# An antibody Fv against a DUF192 domain-containing protein

The target was a DUF192 domain-containing protein from Verrucomicrobiota.

Target sequence: MNKLLRHIILFLAVLLSACDDKTRNKNDGPKTRFSIQVGDKTVQARITCTEKERQRGLMHVKSMPENEGMLFLARKPEKHGFWMKNTLIPLDIGYFCSDGLLREVHPMYPRNLDSVHSLRDDIRYALEMNQGWFQQNGIIPGARLGLDSVADAIRRRGYSPNLWID

Starting Fv, numbered sequentially along each chain: VH: QVQLVQSGAEVKKPGESLKISCKGSGYDFTLYAIGWVRQKPGKGLEWVGIIFPGDSDTRYSPSFQGLVTFSADKSSSTAYLQWSSLQASDTAIYYCARHARYSMDGSGPVWGQGTTVTVSS VL: QSVLTQPPSASGTPGQRVTISCSGGSSINGNTLVNWYQQLPATAPKLLIYNDKSRPSGVSDRFSGSKSGTSASLAISGLQSVDEADYFCAAWDNPATQWLFGGGTKLTVL

Here is the predicted structure of the unmutated complex.
């Protein structure tokens, strides 16, 4: 390997690391984990504030710590569906209504193109966790999403909670 | 603004090849699917199939398997529908539509304007 | 194999309410997403209803969707002459990741 190419590779690696460190340590963004209440448990969840974030979801994630997840926010109550295209780990999805109550939990399997739809048409929030998390933690329908913790996360992302919380 | 802009009308003879395009803008092309729909003159809508431009994964309706080919160019945000040998029965309007994984408030499927393909001798 | 069945035509007078049915047999159930499209003459289909009952921005609340059992319905209230069009149901077939389309209903406003 010639000296110029080696210096270019090292320089690029340093630039990427520096950018990652600054983003991770200083600014709340799409990859920030927020403490979100789910029943009597606290999860460390990213939240989706943009359409791009919602569409990407957990694509290409190879592993996720047991108490980490992703919270999806809907502007109005609707019937929702999620697919597992390019999603490499098994997940469960919990569907919540506007009052923060969990109504449904469904398994989702890696790379499955079949959408996992809510049975209800008034779903406002969806939480993706590692498959088994809800059962293992005793989180069943009727558990409450801590909307104050969600509102705090939304504000820290630079948005108004009124976009997603009544 | 999400838009799908399709290539212009085509007049072809049986046996000729054809490639029509669907250019997406206003969104991340690699995060969504592009479906293709045919409408023959005076008839309803028929599913042709779907492509996932992010990894070029495809699924064809059984009626179109082996008759058409989908492709996509990520650098130009363009999906393609292609025939190696057109038949008169391929005369139709062909629509592309963007399929979202998860969508809120006005973001169901987004359709292109259609490409009219006429195949006659 | 599966088809979505719509009446080939429907009619109503201005101000009335009209309902267009879409029967799907096994292709419509609790896990099925149903959309409705309006197609004016010589134009591309326009989405009226997605995910069973949701309206896109800019679609009048005169249009409503519902689903029950193996059937879906589009209702148009306060019928107007501009509503004269073809209407298609479409079902998102969850296992196969594909759209099934109804044959369309031609709505005439008398």
């Amino acid at each position: 390997m010639n000296k110029l190419l080696r210096h270019i590779i090292l320089f690029l690696a340093v630039l990427l690391s520096a950018c990652d460190d600054k983003t991770r340590n200083k600014n709340d963004g799409p990859k920030t984990r927020f403490s979100i209440q789910v029943g009597d448990k606290t999860v460390q969840a990213r939240i989706t504030c943009t359409e791009k974030e919602r569409q990407r979801g957990l694509m290409h994630v190879k592993s996720m710590p047991e108490n980490e997840g992703m919270l999806f926010l809907a502007r109005k109550p609707e019937k929702h569906g999620f697919w597992m295209k390019n999603t490499l780990i098994p997940l469960d999805i919990g569907y919540f209504c506007s009052d923060g109550l969990l109504r449904e939990v469904h398994p989702m399997y890696p790379r499955n193109l079949d959408s996992v739809h809510s049975l209800r048409d008034d779903i406002r929030y969806a939480l993706e966790m590692n498959q088994g998390w809800f059962q293992q933690n005793g989180i069943i329908p009727g558990a409450r999403l801590g909307l104050d913790s969600v509102a705090d996360a939304i504000r820290r992302r630079g948005y108004s909670p009124n976009l997603w919380i009544d | 603004q999400v838009q799908l802009v399709q290539s212009g009308a085509e007049v072809k003879k049986p046996g000729e090849s054809l490639k029509i395009s669907c250019k997406g803008s206003g969104y991340d092309f690699t995060l969504y699917a592009i479906g293709w729909v045919r409408q023959k003159p005076g008839k309803g809508l028929e599913w042709v199939g779907i492509i996932f431009p992010g990894d070029s994964d495809t699924r064809y309706s059984p009626s179109f398997q082996g008759l058409v080919t989908f492709s996509a160019d990520k650098s130009s945000s363009t999906a393609y529908l292609q025939w190696s040998s057109l038949q008169a029965s391929d005369t139709a309007i062909y629509y592309c539509a963007r399929h979202a994984r998860y969508s809120m408030d006005g973001s169901g499927p987004v359709w292109g304007q259609g490409t009219t393909v006429t195949v006659s001798s | 194999q599966s088809v979505l069945t719509q009446p080939p035509s429907a009619s109503g007078t201005p101000g009335q309410r009209v309902t267009i049915s879409c029967s799907g047999g096994s292709s419509i159930n609790g896990n099925t997403l149903v959309n409705w499209y309006q197609q004016l003459p010589a134009t591309a289909p326009k989405l009226l209803i997605y995910n069973d009952k949701s309206r896109p921005s800019g679609v009048s609340d005169r249009f409503s969707g519902s689903k029950s059992g193996t059937s879906a319905s589009l209702a148009i209230s306060g019928l107007q002459s501009v509503d004269e069009a073809d209407y298609f149901c479409a079902a998102w077939d969850n296992p196969a990741t594909q759209w099934l389309f109804g044959g369309g209903t031609k709505l005439t406003v008398l």

All structures and binding outcomes described here were predicted by computation, with no measured affinities behind them.

## The heavy CDR3 loop and its light-chain neighbours

The first candidate was heavy Y102→Q/S103→T. The tyrosine had rested against target R54 and F82, with a backbone hydrogen bond to Q55, while the serine only grazed target E51, Q55 and E78. Predicted affinity increased, and this became the running best. Heavy Q102 made only faint contact with target G81 and F82, but heavy T103 formed a main-chain hydrogen bond with G81. The smaller residue at 102 and the β-branched threonine, which suits an extended backbone, may together have helped the loop lie alongside the target chain.

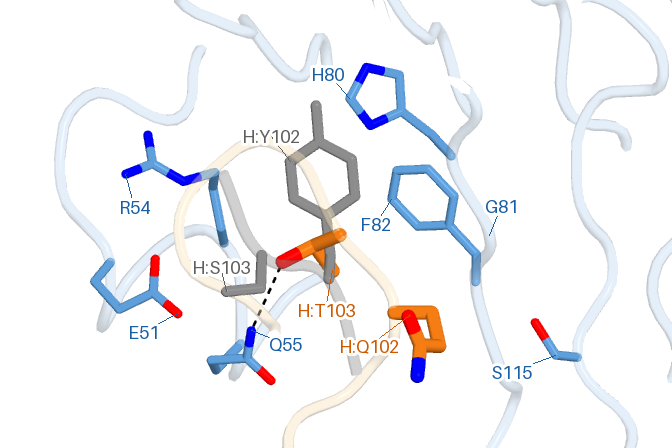
Heavy Y102→Q/S103→T near target R54, Q55, G81 and F82, with old side chains in gray, new ones in orange and target residues in blue. Each close-up shows one of several predicted models, with close polar atoms joined by dashes; the text counts only contacts that most of the models share.

Next came heavy T103→S/light G30→D, restoring the serine at the position bonded to target G81 and replacing a glycine that skirted target K79, H117 and L119. The candidate ranked far worse. It had no reliable pose, so no new contacts could be read. The loop may have missed the threonine's branching, or light position 30 may have needed glycine's small size and flexibility.

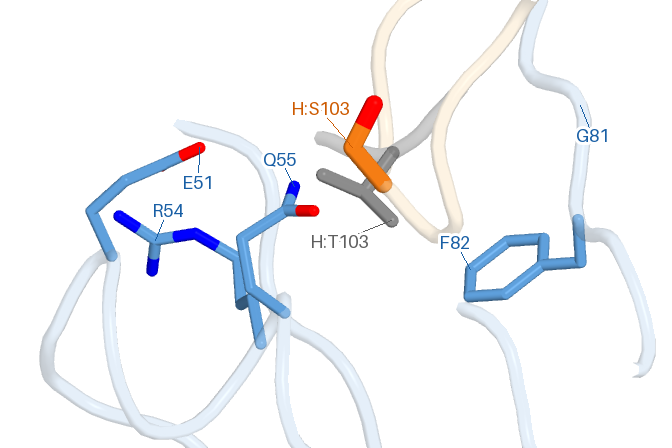
Heavy T103→S with target Q55, G81 and F82.

In heavy D105→N/light Y50→L, the aspartate had been in marginal contact with target E51, and the framework tyrosine had hydrogen-bonded to target E78. Predicted binding was stronger, and both substitutions were kept. Heavy N105 lay against target A74 and bonded to the backbone of L73 and R75, while heavy S107 gained a hydrogen bond to target E51. Light L50 made no lasting contact. The asparagine was the likelier contributor, since its amide can donate to backbone carbonyls and it removed a negative charge near a glutamate, but it was not tested alone.

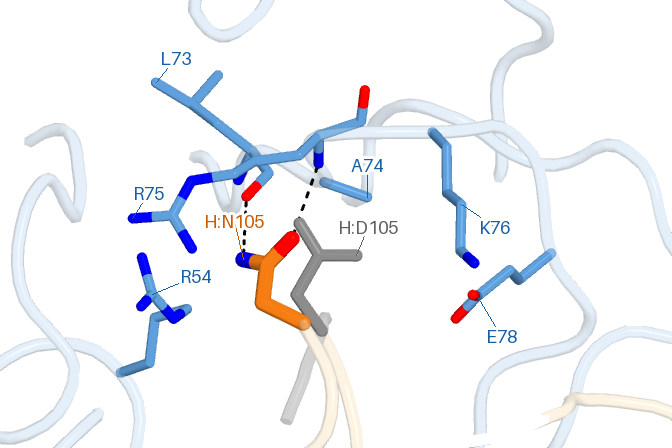
Heavy D105→N with target L73, A74 and R75.

## The target helix and the light CDR1 and CDR2 loops

Heavy L31→V/R101→T altered two well-connected residues. The leucine had nestled among target K52, Q55 and R56 on the helix and M59 just beyond it. The arginine had contacted target M59 and W83, with hydrogen bonds involving Q55 and the W83 backbone. The calculation strongly disfavored this pair and gave no trustworthy complex. Both replacements were shorter, so lost reach was a plausible cause at either site.

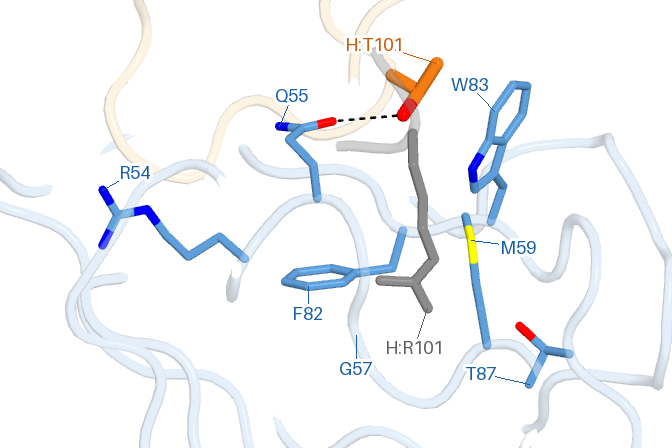
Heavy R101→T with target Q55, M59, W83 and T87.

Light L33→I was a single substitution, at a leucine lying against target K79 and H117. It was predicted to bind better and joined the running best. The isoleucine kept the same partners, so its own contacts did not explain the gain. Elsewhere, heavy A33 met target W83, light N51 met K79 and light T97 met L113, while heavy M104 drew away from R54 and L73. Moving the branch point may have subtly reseated the Fv.

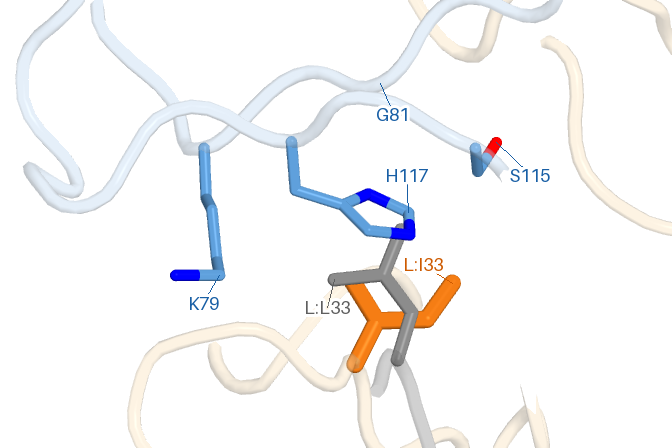
Light L33→I with target K79 and H117.

The following candidate combined heavy L31→V with light S54→R. In the running best, the leucine touched target Q55 and R56, and the serine hydrogen-bonded to target E78. Predicted affinity decreased sharply, and the pose was too uncertain to interpret. The recurrence of the valine cast suspicion on it, although a bulky arginine could also have disturbed the light-chain edge.

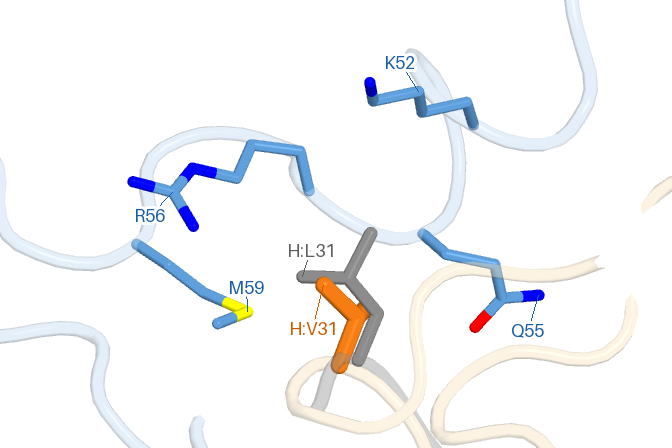
Heavy L31→V with target K52, Q55, R56 and M59.

Heavy L31→R/A100→G changed the same leucine, along with an alanine that brushed target Q55 and W83. This candidate also ranked far worse, with no dependable binding mode. An arginine would have brought positive charge toward target K52 and R56 while giving up the leucine's nonpolar fit. The glycine may additionally have loosened the heavy CDR3 loop.

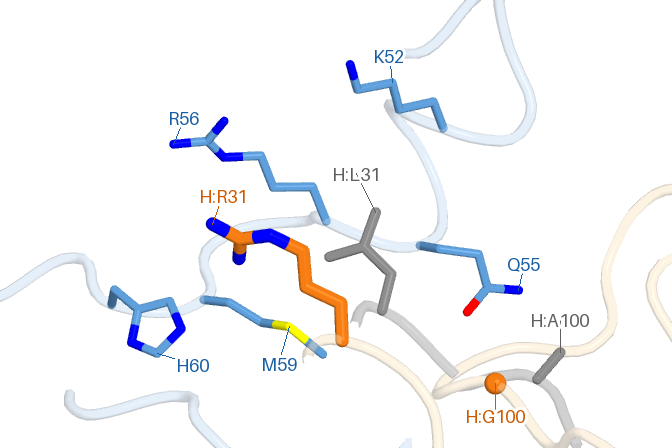
Heavy L31→R/A100→G with target K52, Q55, R56 and M59.

## The heavy CDR2 loop

Heavy F52→Y/G54→D replaced a phenylalanine set against target W83, K85 and L113, and a glycine with no regular partner. The calculation favored the candidate, making it the running best. Heavy Y52 retained target K85 and L113 but not W83, and heavy D54 hydrogen-bonded to target H60. Heavy D57 also settled against target K85, although heavy A33 and R101 gave up some contact with W83. A further carboxylate probably suited this histidine- and lysine-bearing patch, but its contribution could not be separated from the tyrosine's.

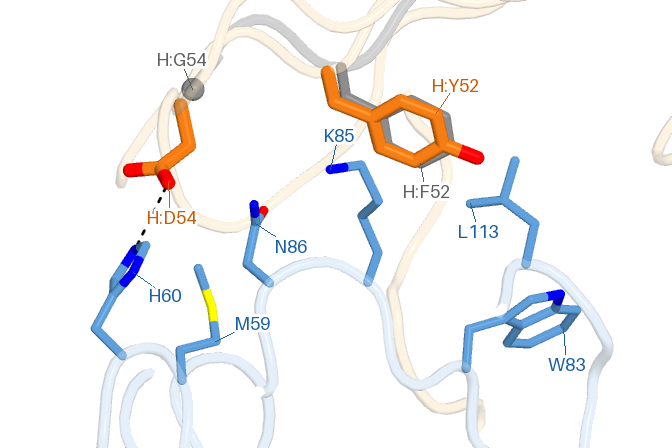
Heavy F52→Y/G54→D with target H60, W83, K85 and L113.

## Around target E78 and the heavy CDR1 and CDR3 loops

In light V34→F/S54→R, the valine had no consistent target contact, and the serine by then only just reached target E78. Predicted binding was much weaker, even though light R54 formed a salt bridge with E78. Light F34 did not engage the target, heavy T103 lost target W83, and heavy S107 lost its bond to E51. The large ring may have crowded the Fv internally, and an exposed salt bridge often yields little once desolvation is paid for.

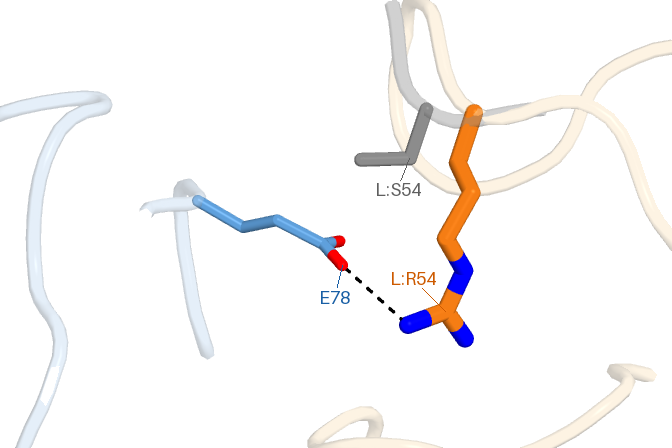
Light S54→R with target E78.

Light S54→R was then paired with heavy T103→G, at the threonine that bonded to the target G81 backbone and leaned on W83. The candidate was predicted to bind far worse. The E78 salt bridge reappeared, and heavy G103 kept the main-chain bond to G81, but the threonine's side-chain contacts were gone, as was the bond from heavy D54 to target H60. Together with the serine result, this suggested that the branched side chain mattered, though the arginine might have been responsible here.

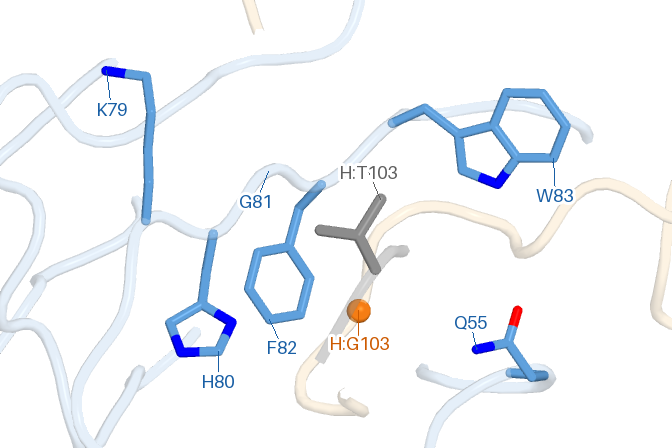
Heavy T103→G with target G81, F82 and W83.

Heavy L31→V/light S54→R was tried again on the updated running best, where the leucine spanned target K52, Q55, R56 and M59 and the serine grazed E78. Once more, predicted affinity decreased steeply. This time the contacts could be read: heavy V31 reached only target Q55, and light R54 again paired with E78. Valine appeared too short to cover the helix face. Every candidate carrying light R54 had also fared badly, however, so neither substitution could take the blame alone.

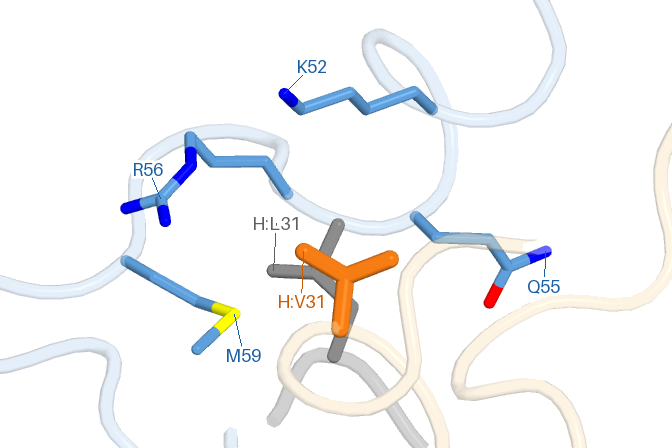
Heavy L31→V with target K52, Q55, R56 and M59.

Heavy G106→N/G108→R put side chains on two CDR3 glycines that had no steady hold on the target. The pair was heavily disfavored by the calculation. Neither new residue found a partner, and heavy R101 rearranged, losing its main-chain pairing with target W83 and its bond to the K85 backbone while picking up other contacts with Q55 and W83. One or both glycines probably allowed a loop shape that larger residues could not adopt.

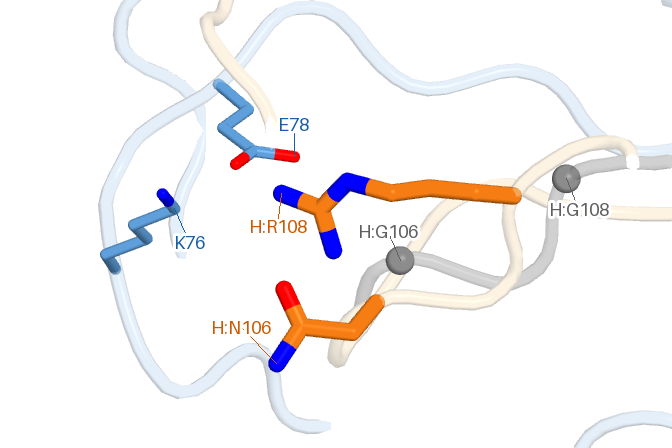
Heavy G106→N/G108→R with target K76 and E78.

## Around target W83 and H117

Light T32→V/W92→E changed a threonine at the fringe of target K79 and H117, and a tryptophan that lay against target W83. The candidate ranked worse. Light V32 only skimmed K79, and light E92 made no stable contact. Heavy A33, Y52 and R101 came into contact with target W83, but evidently did not compensate. Exchanging an aromatic partner for a carboxylate beside that indole was the likelier cost.

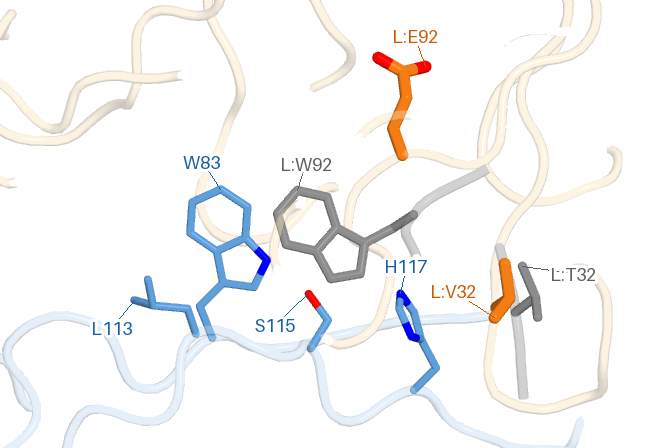
Light T32→V/W92→E with target W83, L113, S115 and H117.

In heavy Y32→W/light I33→A, the tyrosine had covered target E51 and Q55 and hydrogen-bonded to E51, while the isoleucine touched target W83 and H117. Predicted binding was essentially unchanged, and the running best was retained. Heavy W32 covered the same residues without the hydrogen bond, and light A33 contacted target K79 and H117. Either both sites tolerated these nonpolar replacements, or a gain at one offset a loss at the other.

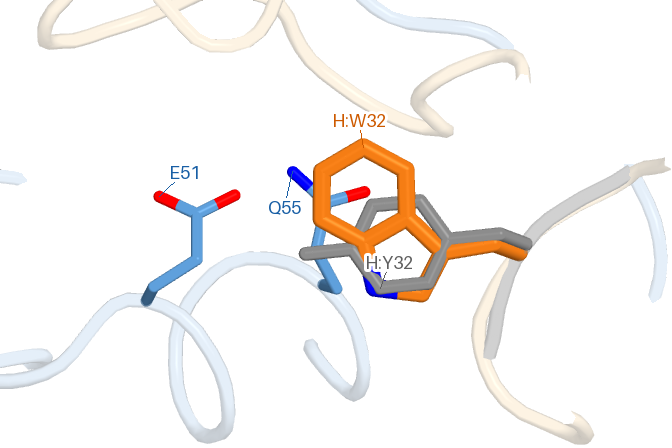
Heavy Y32→W with target E51 and Q55.

Heavy R59→K/light I33→Q replaced an arginine resting on target L113 and the same isoleucine beside target W83 and H117. Predicted binding was far weaker. Heavy K59 no longer held L113, light Q33 kept only H117, and heavy T103 also slipped off W83. Since alanine had been acceptable at light 33 in the previous pair, lost bulk alone seemed an unlikely explanation. The glutamine's polarity, or the loss of arginine's broad guanidinium surface, fitted better.

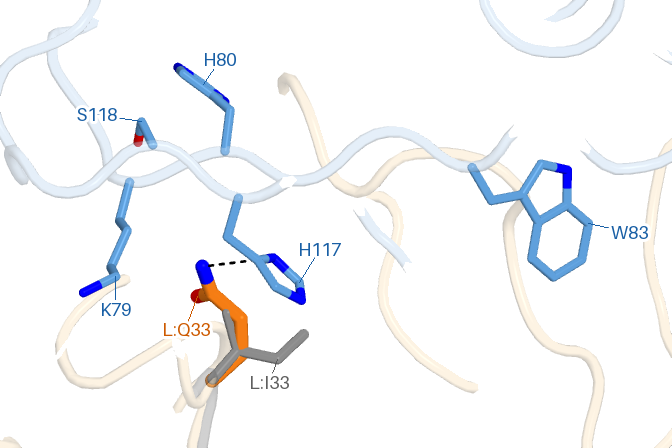
Light I33→Q with target K79, W83 and H117.

## The whole interface

The best design overall was the one completed by heavy F52→Y/G54→D. It carried heavy F52→Y/G54→D/Y102→Q/S103→T/D105→N and light L33→I/Y50→L, ranked far better than the start, and had a confidently predicted interface.

Final sequence: VH: QVQLVQSGAEVKKPGESLKISCKGSGYDFTLYAIGWVRQKPGKGLEWVGIIYPDDSDTRYSPSFQGLVTFSADKSSSTAYLQWSSLQASDTAIYYCARHARQTMNGSGPVWGQGTTVTVSS VL: QSVLTQPPSASGTPGQRVTISCSGGSSINGNTIVNWYQQLPATAPKLLILNDKSRPSGVSDRFSGSKSGTSASLAISGLQSVDEADYFCAAWDNPATQWLFGGGTKLTVL

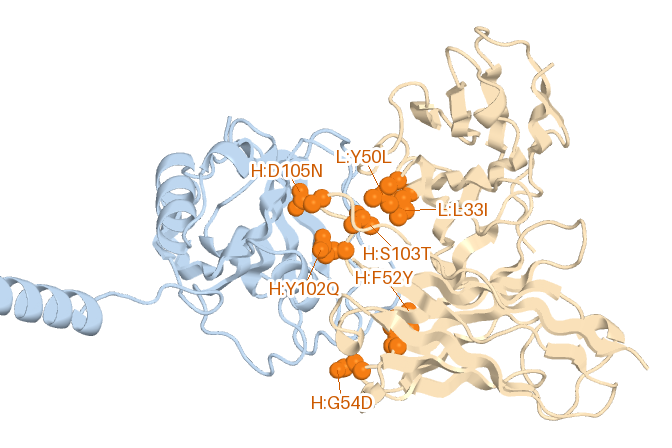
The final complex, with the target in pale blue, the binder in pale orange and the side chains that differ from the start as orange spheres.

The predictions favored a heavy CDR3 loop that hydrogen-bonded to the target's backbone: long R101 at target W83 and K85, branched T103 at G81, and neutral N105 at L73 and R75. Heavy Q102 and M104 filled in against target R54 and F82, and heavy G106 and G108 were best left as glycines. Along the target helix, the calculation preferred leucine at heavy 31 and accepted either aromatic residue tried at heavy 32.

Acidic heavy residues complemented the basic and polar patches in the model, with D28 at target K52 and R56, D54 at H60, and D55 and D57 at K85. Target W83 and H117 were best served by nonpolar light I33, with aromatic light W92 also against W83, and target L113 by heavy Y52 and R59.

The predictions argued against shortening heavy 31, 101 or 103, placing positive charge at heavy 31, putting polar or charged groups at light 33 or 92, enlarging light 30 or 34, and reaching for target E78 with light R54. Because these substitutions were all tested in pairs, each warning remained an inference.